Scientist: The target is a DUF3224 domain-containing protein from Hyphomicrobiales: MTLYRYHLEFDGKVSPQDDMGEQMGIEAEAKVGPGFDAAIGAEGTTAKFACLVMNDMDGSFTLQGEVTLAGGTLAVSTYRPSSLEESPDTTIQHGTAECRIDSGTGSFSGASGIVTFNFTVDEDARFTDLQTGLIFIG

The starting nanobody, numbered sequentially along its chain, is: QVQLQESGGGLVQAGGSLRLSCAGSGRTSGIVRWAWFRQAPGKEREFVSSIIKYPKATVYRDSVKGRFTIARDNAANAVYLQMNSLKPEDTAVYYCAALSLRDKKLYWGQGTQVTVSS

Backbone model:
Amino acid sequence: MTLYRYHLEFDGKVSPQDDMGEQMGIEAEAKVGPGFDAAIGAEGTTAKFACLVMNDMDGSFTLQGEVTLAGGTLAVSTYRPSSLEESPDTTIQHGTAECRIDSGTGSFSGASGIVTFNFTVDEDARFTDLQTGLIFIG
Amino acid sequence: QVQLQESGGGLVQAGGSLRLSCAGSGRTSGIVRWAWFRQAPGKEREFVSSIIKYPKATVYRDSVKGRFTIARDNAANAVYLQMNSLKPEDTAVYYCAALSLRDKKLYWGQGTQVTVSS
Repeated sequence: MTLYRYHLEFDGKVSPQDDMGEQMGIEAEAKVGPGFDAAIGAEGTTAKFACLVMNDMDGSFTLQGEVTLAGGTLAVSTYRPSSLEESPDTTIQHGTAECRIDSGTGSFSGASGIVTFNFTVDEDARFTDLQTGLIFIG
Repeated sequence: QVQLQESGGGLVQAGGSLRLSCAGSGRTSGIVRWAWFRQAPGKEREFVSSIIKYPKATVYRDSVKGRFTIARDNAANAVYLQMNSLKPEDTAVYYCAALSLRDKKLYWGQGTQVTVSS
């Protein structure tokens, strides 16, 4: 059993994918800091995150996405209720999500675990996420 | 907790213009999306246009792009639909909708009739 850990700050964009903005697309990147396993990435390399968000009429949402790290990719999806809220700063919306790791490629073949999101979206479509991952192999 | 009231409907000749308004009252601070839908006799309710707060964006049904414009007036807690170059197929009851994240609910107005004669 191998365990990889990461914490990365992703920055990117959100765009509506349908009529009501019920589907939102997100594409974001993070620079890998020092001190992570090579499978996460060497310092200064780029990690990527992309997803489709499906908003519900009750203000909750689900997420299906992919994290790209130096060693491979992780497919992730929400498995618990997630929510968005308007922040005390009304130019910003914030939320959290908890995703399971559904599968992985490369160094992450056979991966399971959790990826968590603590994020904001603003009126200019900027997405910023403090993302953490626990990746179990084997 | 949010009430929506449409106005501005009526009878207009083809090629004409009409401006619909939707005034929100109550606890409107949590509204993050406003939309217009319409329903013609014998048809299902269909999406017309929306305006989204996060990100700030507008979306239009293909058949109304370039003819209809959605706009939000934050101070008035209102949304508008400017309808230009109207066609008989635009005849419908037009409904305002608003999604409140505060209430976790989609609210609907009562509707306003738009009739476009040839």

Colleague: All the structures and binding effects we discuss are computed, not measured.

Scientist: What happens with R to L at position 33 and S to A at position 50 of the binder?

Colleague: Computed binding goes down sharply. Originally, R33 in CDR1 hydrogen-bonds to the backbone of target M20 and G21, and S50 in CDR2 to that of target D19. Neither new side chain can make those bonds, but the variant cannot be placed reliably, and neither edit can be blamed alone.

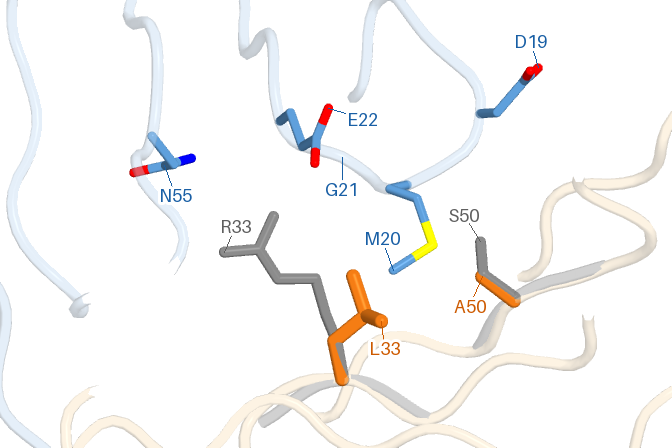
R to L at position 33 and S to A at position 50, overlaid on the earlier pose, with old side chains gray, new ones orange and target residues, including D19, M20 and G21, blue. These views use one predicted model apiece and draw its polar contacts as dashes; only those that persist from model to model count as bonds in the text.

Scientist: Back on the starting design, what about P to L at position 55 with L to V at position 99?

Colleague: That design ranks lower. P55 in CDR2 sits against the target's nonpolar V14, M24 and A125, while L99 in CDR3 meets target M57. Both edits keep nonpolar character but change shape, so fit may be the issue, though the new contacts are uncertain.

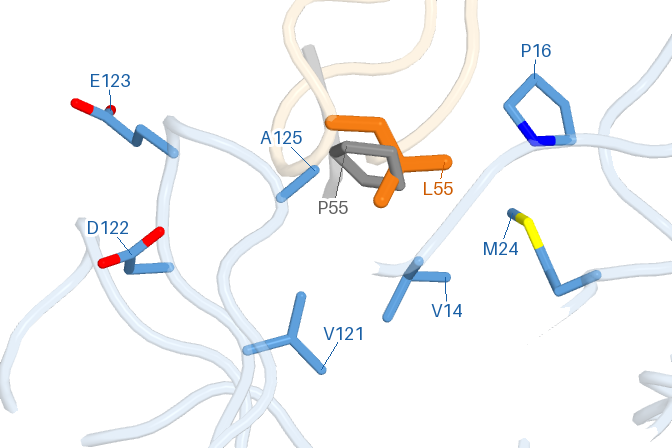
P to L at position 55, beside target V14, M24 and A125.

Scientist: And P to L at position 55 alone?

Colleague: It gives a large predicted loss against the start, with no dependable binding geometry. Proline's compact ring probably suits that nonpolar patch and holds the loop in shape. Why the loss is milder alongside V99 is unexplained.

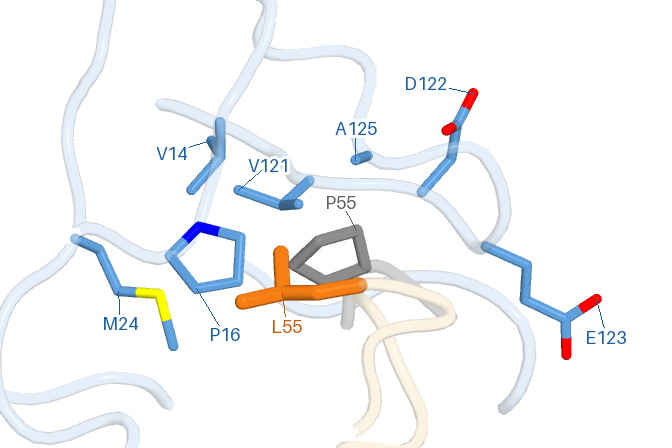
P to L at position 55, with target V14, P16, M24 and A125.

Scientist: How does K to N at position 53 fare?

Colleague: It scores below the start. K53 in CDR2 forms a salt bridge with target E86. Asparagine is shorter and uncharged, so losing that attraction is a plausible cause, although the variant's placement is unresolved.

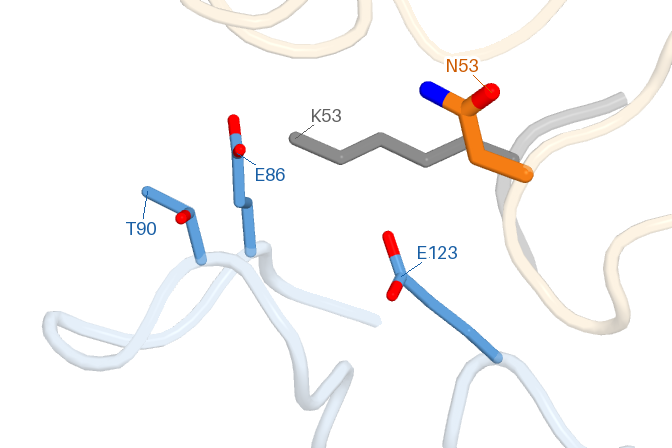
K to N at position 53, near target E86, T90 and E123.

Scientist: What about S to K at position 50 with Y to N at position 54?

Colleague: The pair is predicted to impair binding greatly. Y54 in CDR2 hydrogen-bonds to target E86 and the T90 backbone, and lies against T91, I92, Q93 and E123. Asparagine cannot cover that surface, and lysine may crowd the place where serine bonds to target D19. No clear arrangement emerges to check either idea.

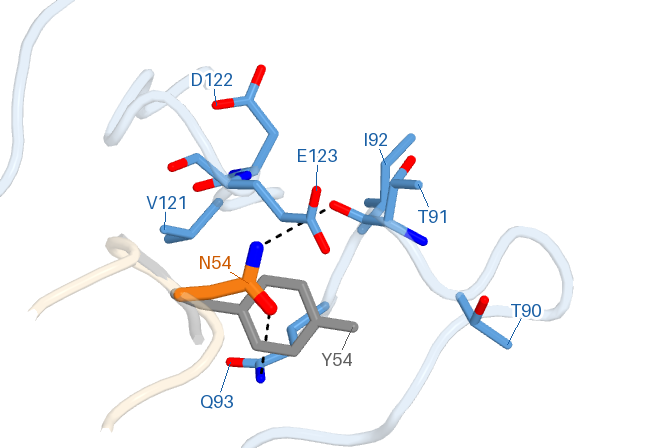
Y to N at position 54, with target T90, I92, Q93 and E123.

Scientist: And K to R at position 56 with L to Y at position 99?

Colleague: Computed binding goes up sharply, making this the best design so far. R56 in CDR2 keeps lysine's backbone hydrogen bond with target E123 and adds salt bridges to E123 and D124. Y99 still rests on target M57 and now hydrogen-bonds to its backbone. Arginine's broad charged tip and tyrosine's hydroxyl could both contribute, apparently outweighing the contacts that binder K53 and Y54 lose with target E86.

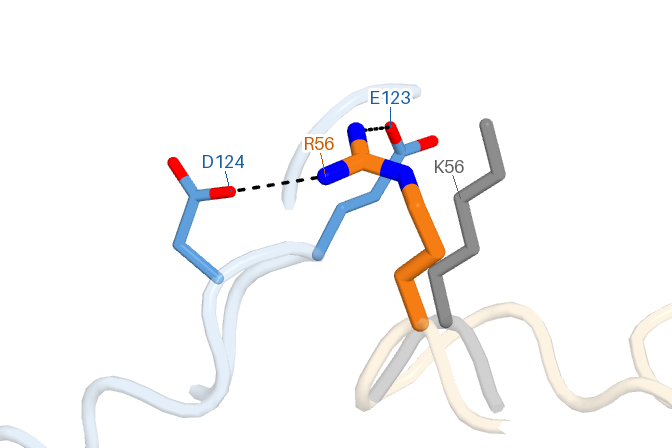
K to R at position 56, beside target E123 and D124.

Scientist: Keeping both, what follows from Y to P at position 54 and Y to V at position 99?

Colleague: A large predicted loss. P54 touches target Q93, V121 and D122, but gives up the bond to T90 and contact with T91, I92 and E123. V99 only grazes target M20 and M57, with no hydrogen bond. Both replacements seem too short to do a tyrosine's work.

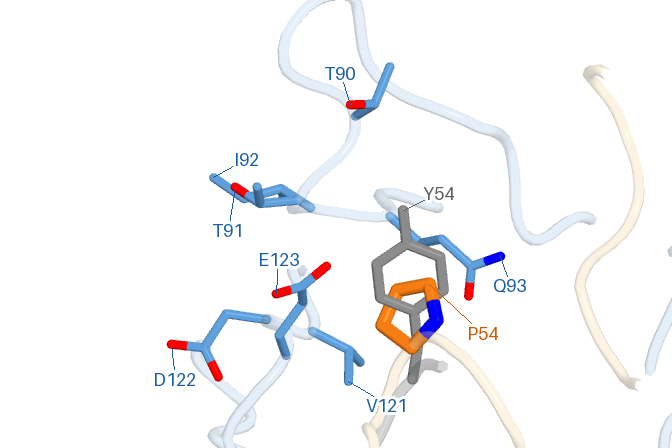
Y to P at position 54, with target T90, Q93, V121 and D122.

Scientist: What does T to E at position 58 do?

Colleague: It ranks higher and is carried forward. Neither side chain at this CDR2 position has a lasting contact with the target, so the contacts don't explain the gain.

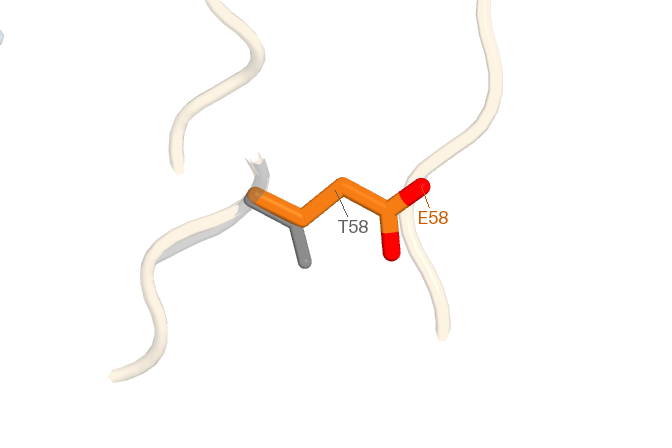
T to E at position 58, with no target residue near enough to draw.

Scientist: How about S to T at position 50?

Colleague: It scores below the best design so far. Threonine keeps the bond to target D19 and adds contact with M20, while binder I52 and V59 gain contacts with target M24 and P16, respectively. The added contacts don't account for a loss; perhaps the extra methyl group strains a snug site.

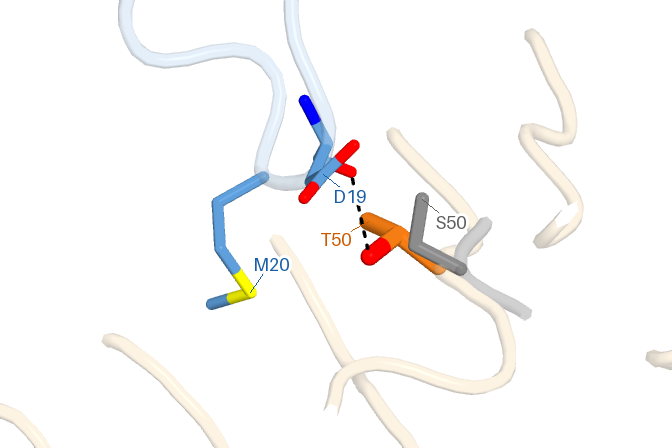
S to T at position 50, beside target D19 and M20.

Scientist: And S to F at position 50 with L to Y at position 106?

Colleague: That design ranks far lower, and its position on the target is uncertain. Phenylalanine replaces the hydroxyl that bonds to target D19 with a bulky ring, which fits the idea of limited room. However, L106 in CDR3 leans on target M57, so that edit may also cost something.

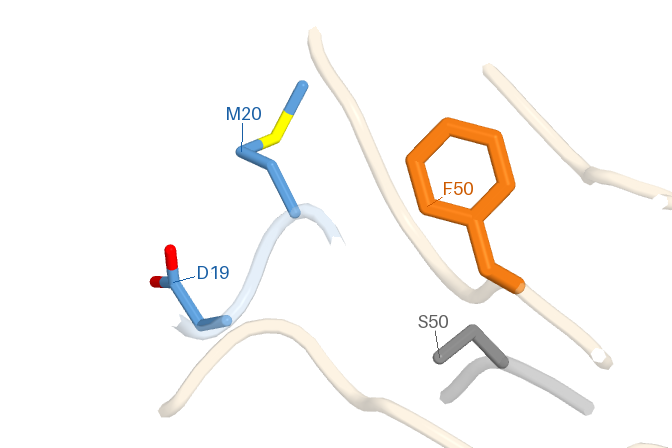
S to F at position 50, beside target D19 and M20.

Scientist: What happens with R to N at position 33?

Colleague: Computed binding goes down. N33 retains the hydrogen bond to the backbone of target M20 but loses arginine's contact with G21. That bond alone seems insufficient.

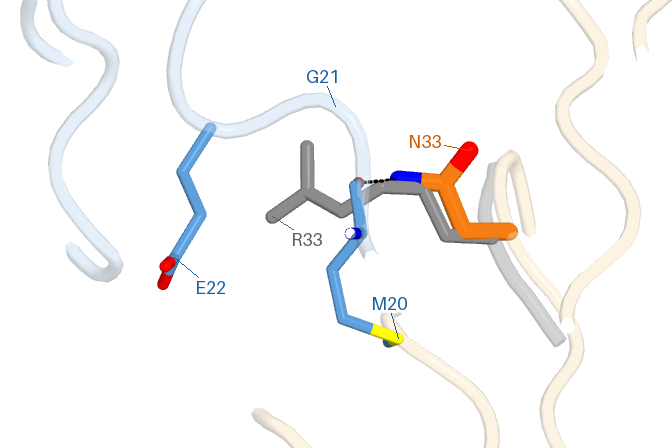
R to N at position 33, near target M20, G21 and E22.

Scientist: What about Y to W at position 54 with Y to N at position 99?

Colleague: They bring a large predicted loss. W54 touches target E86, Q93 and E123 but lacks tyrosine's hydrogen bonds to E86 and T90. N99 merely brushes target M57. Elsewhere, binder L101 loses target E85, and binder R33 shifts its packing from target G21 to M20. The tyrosine hydroxyls may matter, but their effects are not separated.

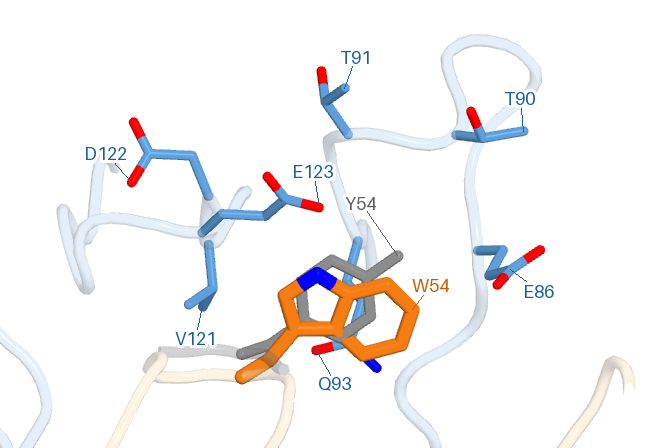
Y to W at position 54, with target E86, T90, Q93 and E123.

Scientist: And S to D at position 29 with K to R at position 105?

Colleague: The pair is predicted to improve binding, and both edits stay. In CDR1, S29 skims target E86, whereas D29 has no persistent contact. In CDR3, R105 only brushes target M57, as lysine does. Binder Y54 gains packing against target T90, but the edited residues' own contacts offer no explanation.

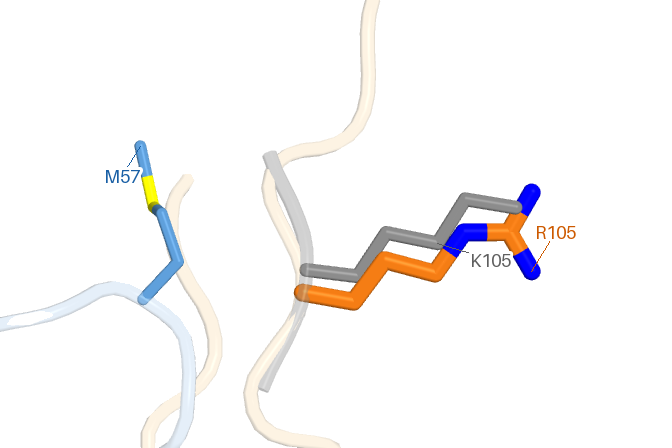
K to R at position 105, near target M57.

Scientist: How does R to V at position 33 fare?

Colleague: It ranks about level with the best design so far, so R33 stays. Valine trades the backbone bond and target G21 contact for packing against M20, while binder V32 and I52 lose touch with target E86 and M20, respectively. Given asparagine's result, packing on this loop may matter more than the hydrogen bond. The earlier leucine loss could then reflect its different shape or the accompanying edit at position 50.

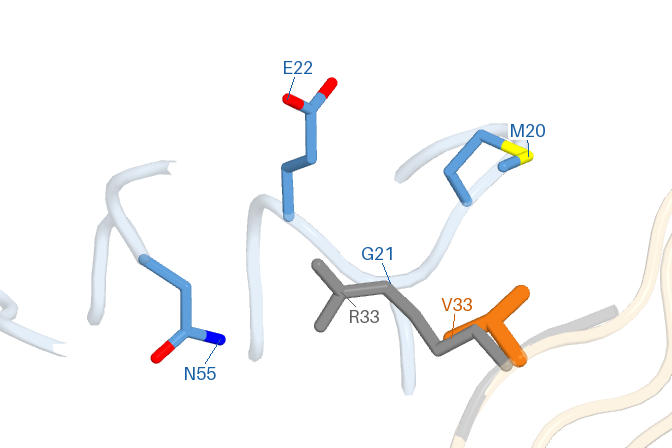
R to V at position 33, near target M20, G21, E22 and N55.

Scientist: And D to E at position 103?

Colleague: Computed binding is essentially unchanged, and D103 stays. Neither acidic side chain at this CDR3 position engages the target consistently, so the extra length probably matters little.

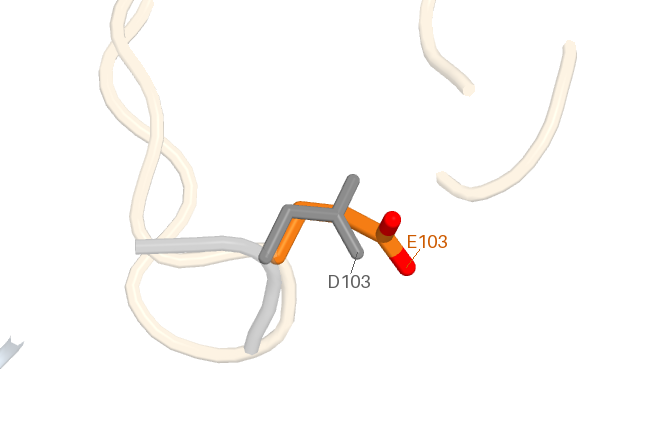
D to E at position 103, with no target residue near enough to draw.

Scientist: Which design is best overall?

Colleague: The one carrying D29, R56, E58, Y99 and R105. It ranks far above the start, with a confidently predicted interface in which K53 and Y54 again meet target E86.

Its sequence is: QVQLQESGGGLVQAGGSLRLSCAGSGRTDGIVRWAWFRQAPGKEREFVSSIIKYPRAEVYRDSVKGRFTIARDNAANAVYLQMNSLKPEDTAVYYCAAYSLRDKRLYWGQGTQVTVSS

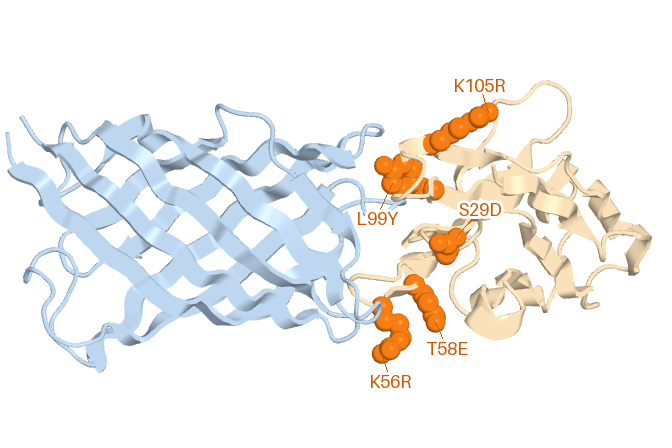
The whole final complex, with the target pale blue, the binder pale orange and side chains that differ from the start as orange spheres.

Scientist: So what does this target want from a binder?

Colleague: The predictions favor a CDR2 with positive side chains at 53 and 56, facing target E86, E123 and D124. Between them, they favor tyrosine at 54 for broad contact and hydrogen bonds, and proline at 55 against the nonpolar patch. Tyrosine at 99 suits target M57, though it shares credit with R56. By the target's D19 to G21 loop, they favor a small serine at 50 and a side chain that packs, arginine or valine, at 33. E58 and the D29 and R105 pair are favored for unclear reasons.

They argue against extra bulk at 50, asparagine at 33 or 53, leucine at 55, and replacing the tyrosines at 54 and 99 together.